# Substitutions in a minibinder against a PemK/MazF family toxin

The target is a type II toxin-antitoxin system PemK/MazF family toxin from Micromonosporaceae.

Target sequence: MRRGTVVGHALRDRRFVVVSCQAITDTGTVVVAEIADAVPSGARGMLAVPLTDADPVPGAVLSWRINYMAADRLGGQLGELSAETVERLDMALRATLDL

Starting minibinder sequence: NELEKLIKEFIKLAKEYEKALKKDPKKAEKLLKKMVKVAKKILKVAKGKKSRYIIKKFLEAAQEAGKSSSHAQLALSFARLIIRKLQ

The two are predicted to dock like this:
């Protein structure tokens, strides 16, 4: 499990991507951003990152829906985001956090 | 050089835009139109995938800025990201 890994939820039909560095992720907790089924309407949708056929699941990463989660609350790993999607997510996260 | 001059102008406009958003929406709209013109020129010379992506996101947000204060603030957020990436 590393930055860019797509994971499910243990109990719900929800998906996330790991955004924490390896040092944090290896502690047994992770920082994740939620993946929604579609880009939401309104201004916030411009901060979503649409997924492509190169990514393991459809939908969009919501760069503002960041959570701190115990790794054992996550379901199985579903694959890795493409390098292009990770680059776009990097920019969306920086825009969201004003970095 | 040409890119450096464009970035300096964009920085000046973005600072004025931020101030105007709070107090003078008509002035903010005029400033944003000038920023769009400068950003399009920057896009013609920008080569990095990340740089091109955030400039395109700025242009998208600028086109939608009239819809709400949230859209206008988002244009500022992408403008700041352009500045930090390219200066």
């Amino acid at each position: 499990m590393r930055r860019g890994t797509v994971v499910g939820h243990a109990l719900r039909d929800r998906r996330f991507v790991v955004v924490s560095c390896q040092a944090i992720t290896d502690t047994g907790t992770v920082v994740v951003a939620e993946i929604a089924d579609a880009v939401p309407s309104g201004a916030r949708g411009m901060l979503a990152v649409p997924l492509t056929d190169a990514d393991p699941v459809p939908g969009a990463v919501l760069s503002w829906r960041i959570n701190y989660m115990a790794a054992d609350r996550l379901g199985g790993q579903l694959g890795e985001l493409s390098a292009e999607t990770v680059e776009r997510l990097d920019m969306a996260l920086r825009a969201t956090l004003d970095l | 050089n040409e890119l450096e001059k464009l970035i300096k102008e964009f920085i000046k406009l973005a600072k004025e835009y931020e101030k105007a958003l709070k107090k003078d929406p008509k002035k903010a709209e005029k400033l944003l139109k000038k920023m769009v013109k400068v950003a399009k020129k920057i896009l013609k010379v920008a080569k990095g995938k990340k740089s091109r992506y955030i400039i395109k996101k700025f242009l998208e947000a600028a086109q939608e800025a009239g819809k709400s204060s949230s859209h206008a603030q988002l244009a500022l957020s992408f403008a700041r990201l352009i500045i930090r990436k390219l200066q």

All structures and binding effects here are computed, not measured, and reflect a model's judgment of each interface.

## Trial 1: E60->Q + L74->E

Q: Would the E60->Q + L74->E variant be predicted to bind less well than the parent sequence, the best design so far?

A: Yes, far less well, so the parent stays. Binder E60, in helix 3, only grazes target M46, while L74, in helix 4, rests against target A43, M46 and L47. The variant cannot be placed reliably. A charge in that hydrophobic patch is the likely problem, though the pair is not separated.

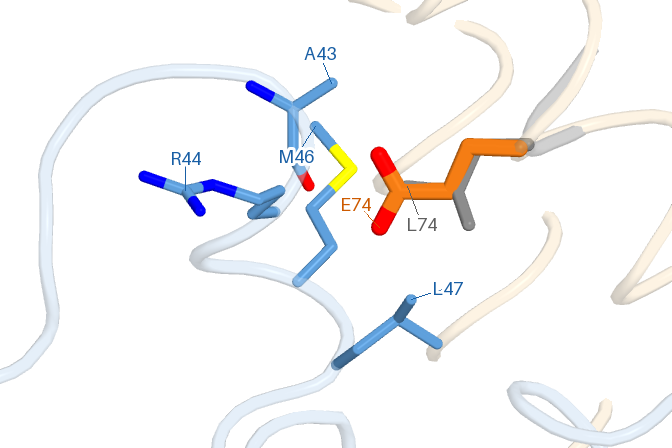
L74->E, overlaid on the parent's pose near target A43, R44, M46 and L47, with the old side chain gray, the new one orange and target residues blue. These views use one predicted model apiece and draw its polar contacts as dashes; the text follows the consensus of the predictions, so the two can differ.

## Trial 2: F78->Y

Q: Is the F78->Y variant a stronger predicted binder than the parent sequence?

A: No, about equivalent, and it is not adopted. Either ring at this helix 4 position meets target L47 and A95. Tyrosine adds a hydrogen bond to the target's M46 backbone, but binder L74 loses target A43, perhaps offsetting the gain.

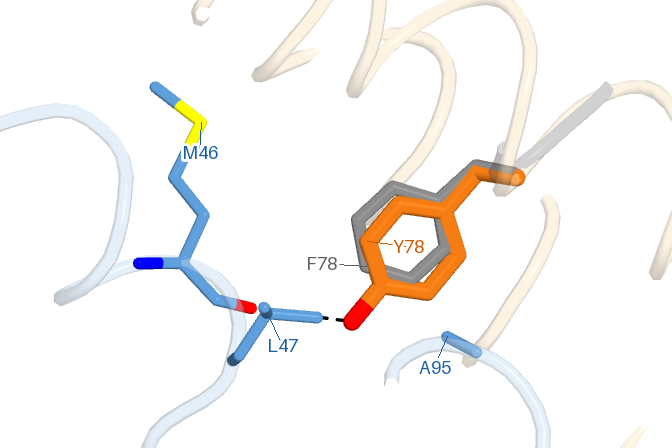
F78->Y beside target M46, L47 and A95.

## Trial 3: L74->V

Q: Suppose L74->V were present. Would the model make this a poorer binder?

A: No, a better one, and it becomes the parent sequence. Valine keeps leucine's contacts with target A43, M46 and L47. Binder H71 gains target G42 and binder R84 gains D98, while binder K57 stops packing against M46 but keeps its hydrogen bond. The shorter hydrophobic side chain may let helix 4 settle more snugly.

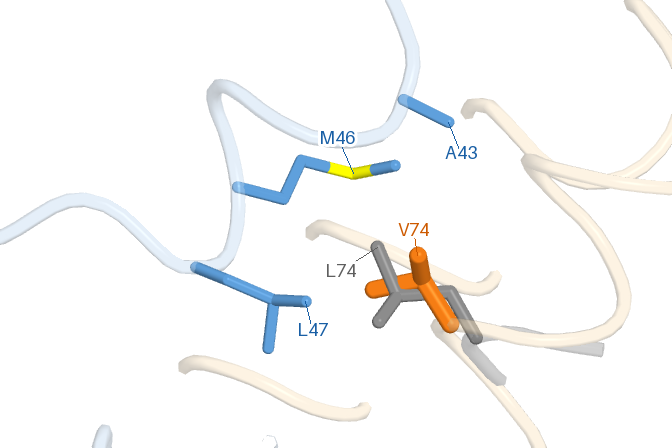
L74->V beside target A43, M46 and L47.

## Trial 4: A61->L

Q: What is the expected affinity change for the A61->L variant?

A: A large decrease, so it is dropped. In helix 3, leucine presses on target M46, which alanine only brushes. However, binder K57 loses its hydrogen bond to the M46 backbone, and binder K50 and L81 lose target M91 and A95, respectively. The bulk probably displaces the binder.

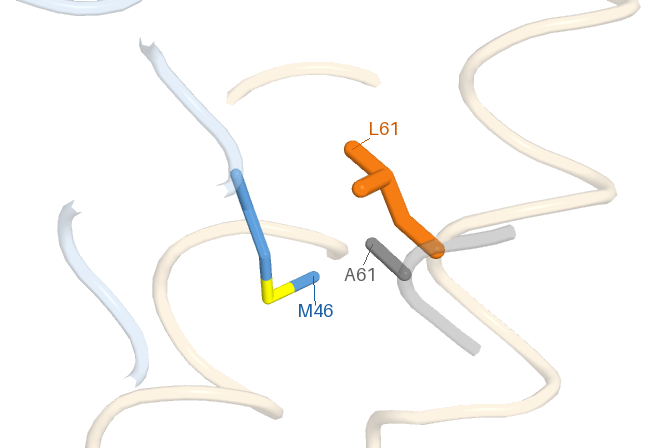
A61->L beside target M46.

## Trial 5: S70->A

Q: Would the S70->A variant be expected to bind less well than the parent sequence?

A: No, about as well, and the parent stays. Both residues only skim target A43 from helix 4, so the serine hydroxyl appears to contribute little.

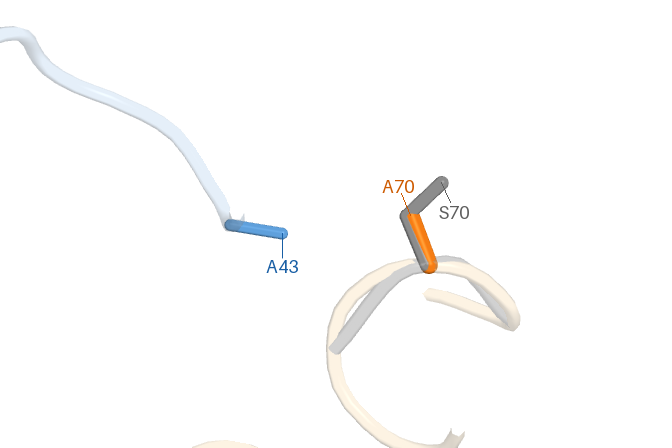
S70->A beside target A43.

## Trial 6: Y53->F + E64->Q

Q: Is the Y53->F + E64->Q variant a stronger binder in the model?

A: No, weaker, and neither substitution is kept. Both sit in helix 3. Phenylalanine retains tyrosine's contacts with target R88 and M91, while glutamine loosens glutamate's contact with target M46. These small differences do not clearly explain the decline.

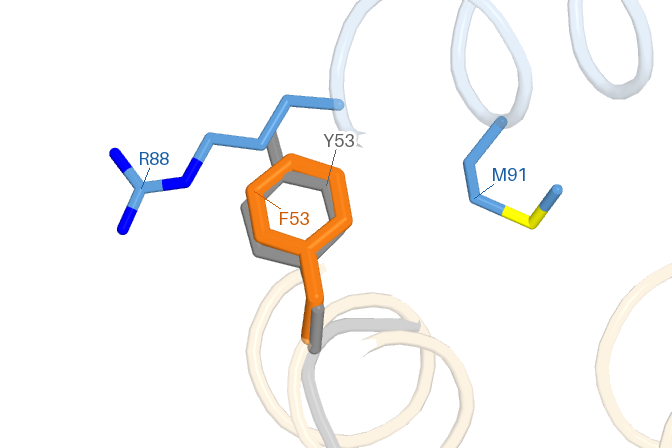
Y53->F beside target R88 and M91.

## Trial 7: K57->Q + V74->A

Q: Suppose K57->Q + V74->A were present. Would predicted binding become poorer?

A: Yes, far poorer, so the parent stays. In helix 3, glutamine loses lysine's hydrogen bond to the target's M46 backbone. Alanine keeps target M46 but no longer reaches A43 or L47. Either loss could matter, and a new bond from binder H71 to the A43 backbone does not compensate.

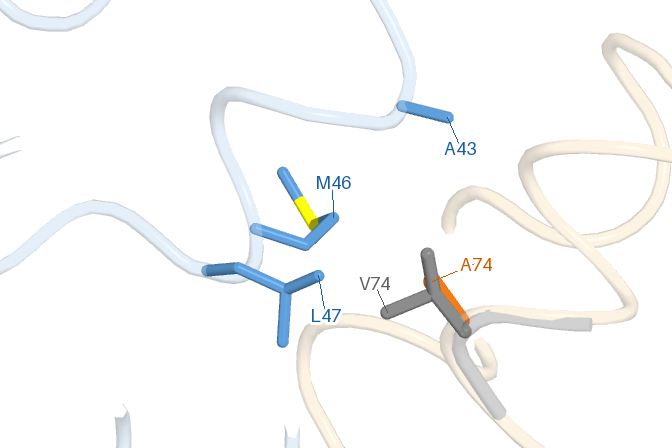
V74->A beside target A43, M46 and L47.

## Trial 8: F78->L + R80->H

Q: What affinity change is expected for the F78->L + R80->H variant?

A: A large decrease, and both are discarded. Leucine loses the ring's contact with target L47 and scarcely reaches A95, which binder L81 also loses. Also in helix 4, the shorter, mostly neutral histidine reduces arginine's salt bridge with target D98 to a hydrogen bond. Both changes plausibly contribute.

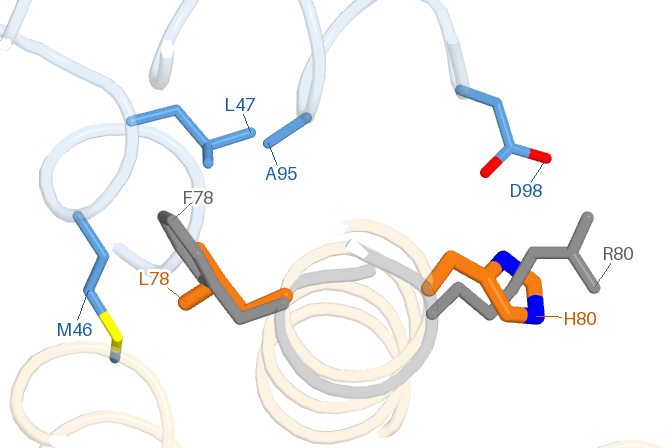
F78->L + R80->H beside target M46, L47, A95 and D98.

## Trial 9: Y53->R + S70->T

Q: Would the Y53->R + S70->T variant be predicted to bind less well than the parent sequence?

A: Yes, far less well, so neither is kept. Arginine still meets target R88 and M91 and adds salt bridges to E84 and E87, but brings its positive charge near R88. Threonine contacts target A43 more fully than serine. Binder K57 trades its M46 hydrogen bond for target M91, which binder K50 and L81 both lose. The new contacts seem to come with a less favorable fit.

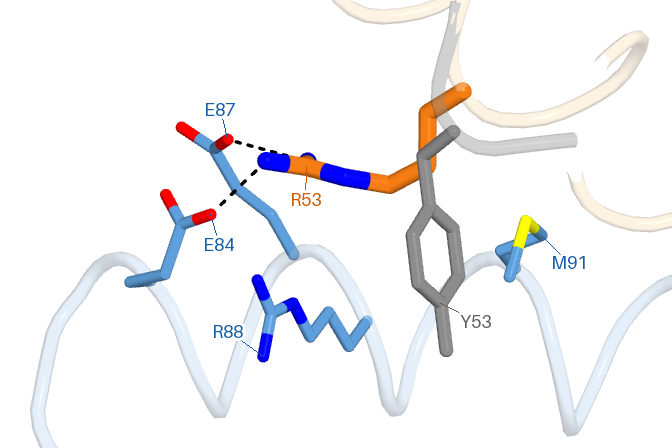
Y53->R beside target E84, E87, R88 and M91.

## Trial 10: A61->S + R84->E

Q: Is the A61->S + R84->E variant a stronger predicted binder?

A: No, much weaker, and the parent stays. Serine, like alanine, just brushes target M46. Binder R84, in helix 4, lies against the target's terminal D98 and L99, with a salt bridge to D98 and a hydrogen bond to the L99 backbone. Glutamate holds no lasting contact, making charge reversal beside D98 the likelier cause.

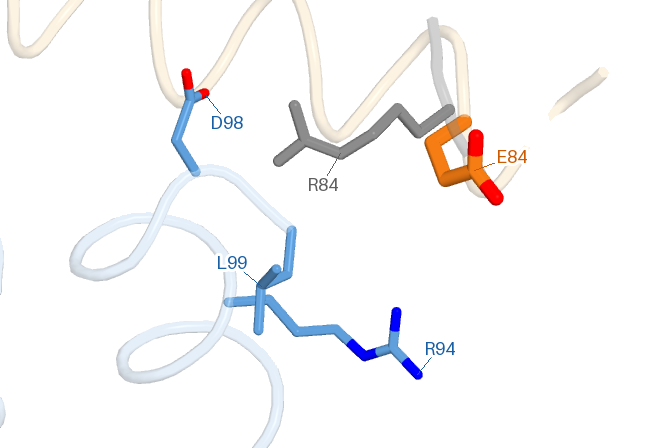
R84->E beside target R94, D98 and L99.

## Trial 11: K57->D

Q: Suppose K57->D were present. Would the model make this a poorer binder?

A: Yes, a much poorer one, so it is dropped. Aspartate loses the hydrogen bond to the target's M46 backbone and only grazes M91. Binder K50 and Y53 lose target M91, with Y53 gaining E87, and binder L81 loses A95. Lysine's long reach and donor amine probably help position helix 3.

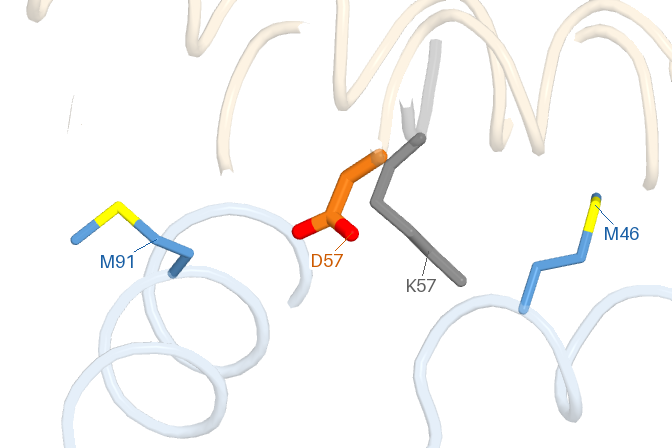
K57->D beside target M46 and M91.

## Trial 12: E64->N

Q: What is the expected affinity change for the E64->N variant?

A: None to speak of, and the parent stays. Asparagine loosens the contact with target M46, as glutamine does in trial 6. That contact thus seems dispensable, which points toward Y53->F in the earlier decline without proving it.

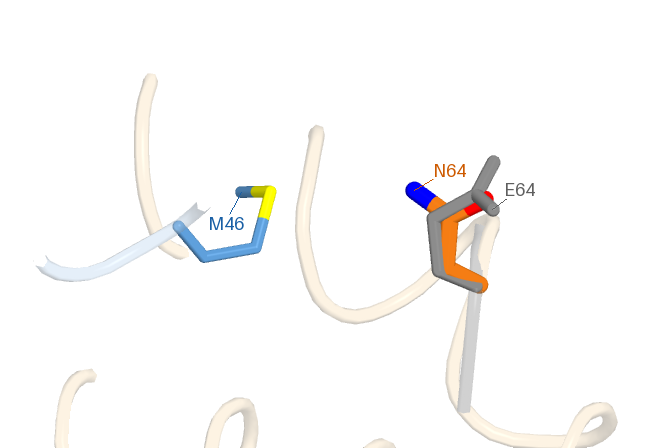
E64->N beside target M46.

## Trial 13: R80->H + R84->F

Q: Would the R80->H + R84->F variant be expected to bind less well than the parent sequence?

A: Yes, far less well, and both are discarded. The binder's two arginines each form a salt bridge with target D98, and R84 also holds L99. Without them, the model finds no dependable arrangement, probably because neither replacement offers D98 a full positive charge.

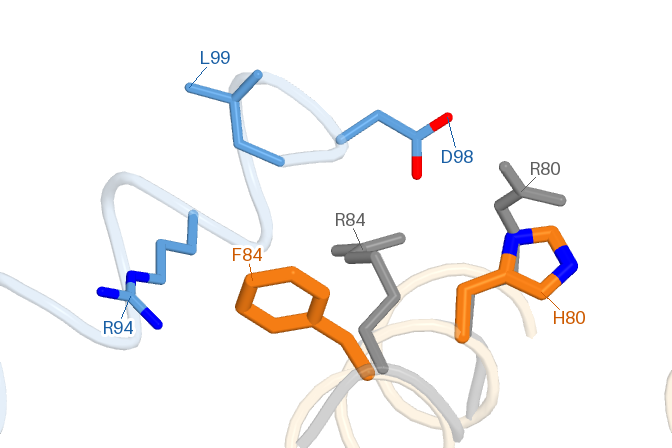
R80->H + R84->F, overlaid on the parent's pose near target R94, D98 and L99.

## Trial 14: H71->K + V74->A

Q: Is the H71->K + V74->A variant a stronger binder in the model?

A: No, much weaker, so the parent stays. Binder H71, in helix 4, covers target G42, A43 and M46, next to V74 on A43, M46 and L47. The variant's placement is too uncertain to read contacts from. Losing a ring and shrinking its neighbor may leave this patch poorly covered.

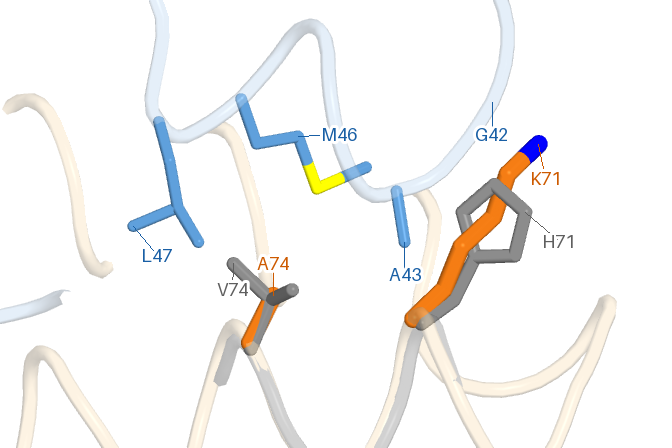
H71->K + V74->A, overlaid on the parent's pose near target G42, A43, M46 and L47.

## Trial 15: Y53->D

Q: Suppose Y53->D were present. Would predicted binding become poorer?

A: Yes, far poorer, and it is not adopted. Aspartate loses target R88 and hardly reaches M91. Binder K57 loses its M46 hydrogen bond, and binder K50 and L81 lose M91 and A95, respectively. Binder K57 and F78 gain M91, and K49 forms a salt bridge with target E87. This reshuffling suggests that tyrosine's broad side chain steadies the fit.

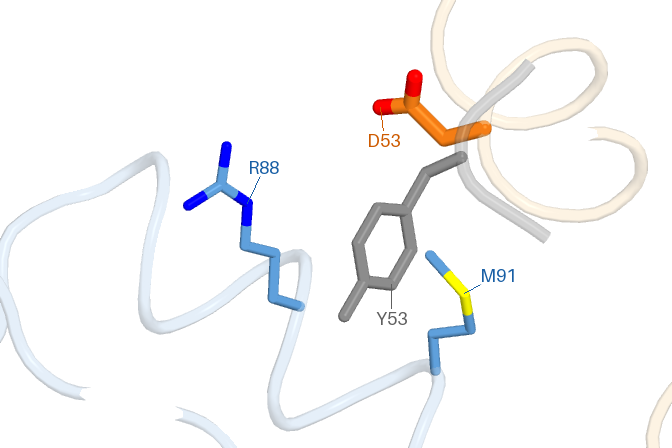
Y53->D beside target R88 and M91.

## Trial 16: V74->F

Q: What affinity change is expected for the V74->F variant?

A: A large decrease, so valine stays. The ring keeps target A43 and L47 but exchanges M46 for R44. Binder H71 loses target G42, binder L81 loses A95, and R84 moves its backbone hydrogen bond from target L99 to D98. Phenylalanine appears too bulky here.

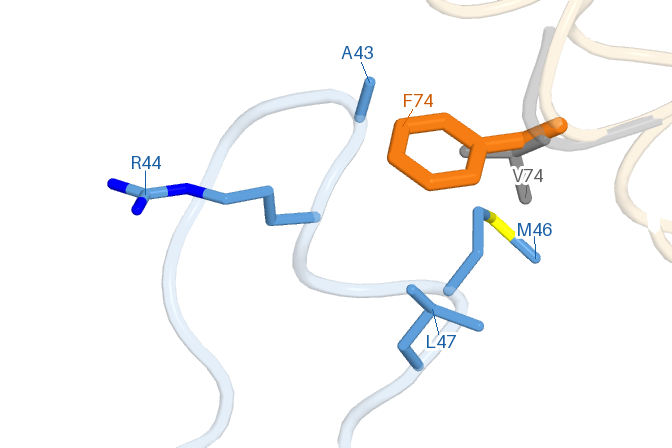
V74->F beside target A43, R44, M46 and L47.

## Trial 17: H71->Y + L81->V

Q: Would the H71->Y + L81->V variant be predicted to bind less well than the parent sequence?

A: No, it would bind better, and it becomes the parent. Tyrosine keeps target G42, A43 and M46 and adds a hydrogen bond to the G42 backbone. Further along helix 4, valine keeps target R94 and A95 but gives up M91, which binder K85 now reaches. Binder F78 gains M46, and R84 switches its backbone bond from target L99 to D98. Either substitution, or both, may improve the fit.

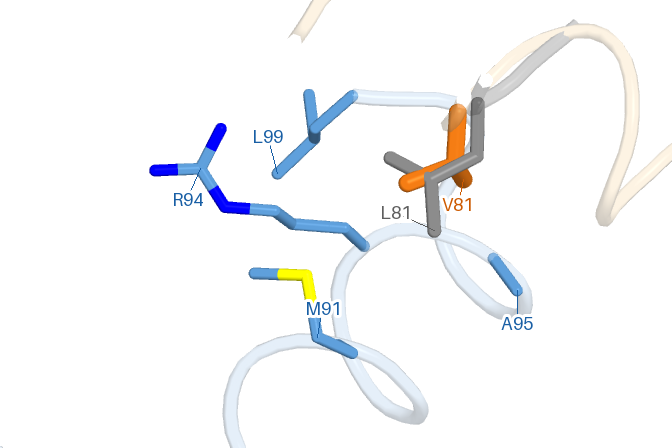
L81->V beside target M91, R94, A95 and L99.

## Trial 18: I54->F + R84->K

Q: Is the I54->F + R84->K variant a stronger predicted binder than the parent sequence?

A: No, much weaker, and neither is kept. In helix 3, phenylalanine meets target M91 as isoleucine does. Lysine preserves arginine's salt bridge and backbone bond to target D98 and its L99 contact, but packs less against D98. Binder K50 loses its salt bridge to target D90, binder F78 loses M46, and binder K85 loses M91 and approaches the like-charged target R94. Added bulk at 54 or the missing guanidinium at 84 could be responsible.

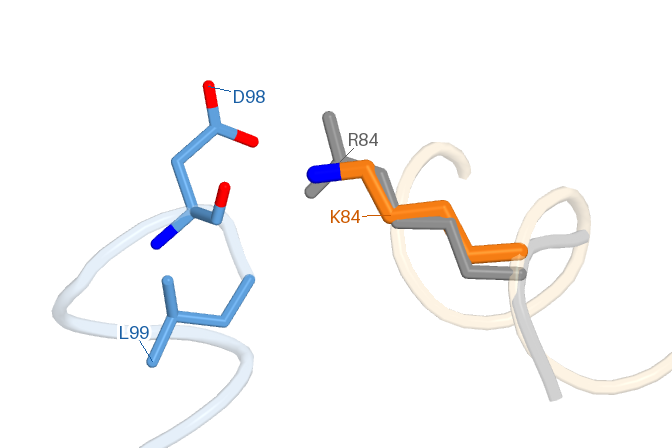
R84->K beside target D98 and L99.

## What this target wants from a binder

The best design carries H71->Y + L74->V + L81->V. It has a confidently modelled interface and is predicted to bind far better than the start.

Final sequence: NELEKLIKEFIKLAKEYEKALKKDPKKAEKLLKKMVKVAKKILKVAKGKKSRYIIKKFLEAAQEAGKSSSYAQVALSFARVIIRKLQ

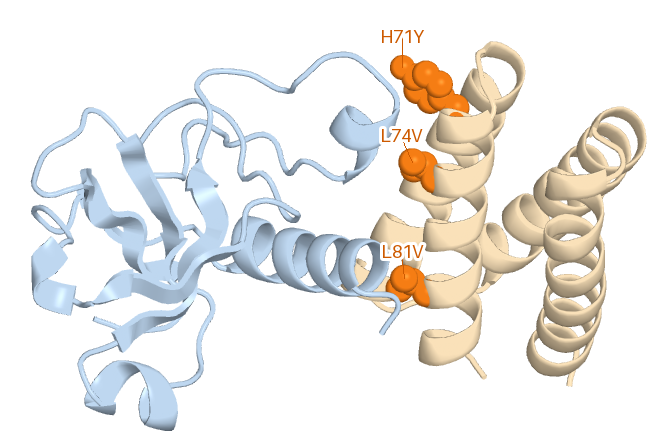
The final complex, with the target pale blue, the binder pale orange and side chains differing from the start as orange spheres.

Around target G42, A43, M46 and L47, the predictions favor a compact hydrophobic residue at binder 74. Valine beats leucine and phenylalanine, while alanine and glutamate appear only in pairs that fare badly. They also favor an aromatic ring at 78, bridging to target A95, and tyrosine at 71 together with valine at 81.

Along the target helix bearing E87, R88, D90 and M91, the favored binder offers Y53 and I54 for packing and K50 for a salt bridge. Binder K57 reaches across to the target's M46 backbone, and arginines at 80 and 84 pair with target D98.

The predictions disfavor bulk at binder 61 or 74, aspartate at 53 or 57 and, on the evidence of paired substitutions, replacing either arginine. Binder 64 and 70 tolerate the conservative single changes tried. An added contact brings no predicted benefit here when it displaces the ones that hold the binder in position.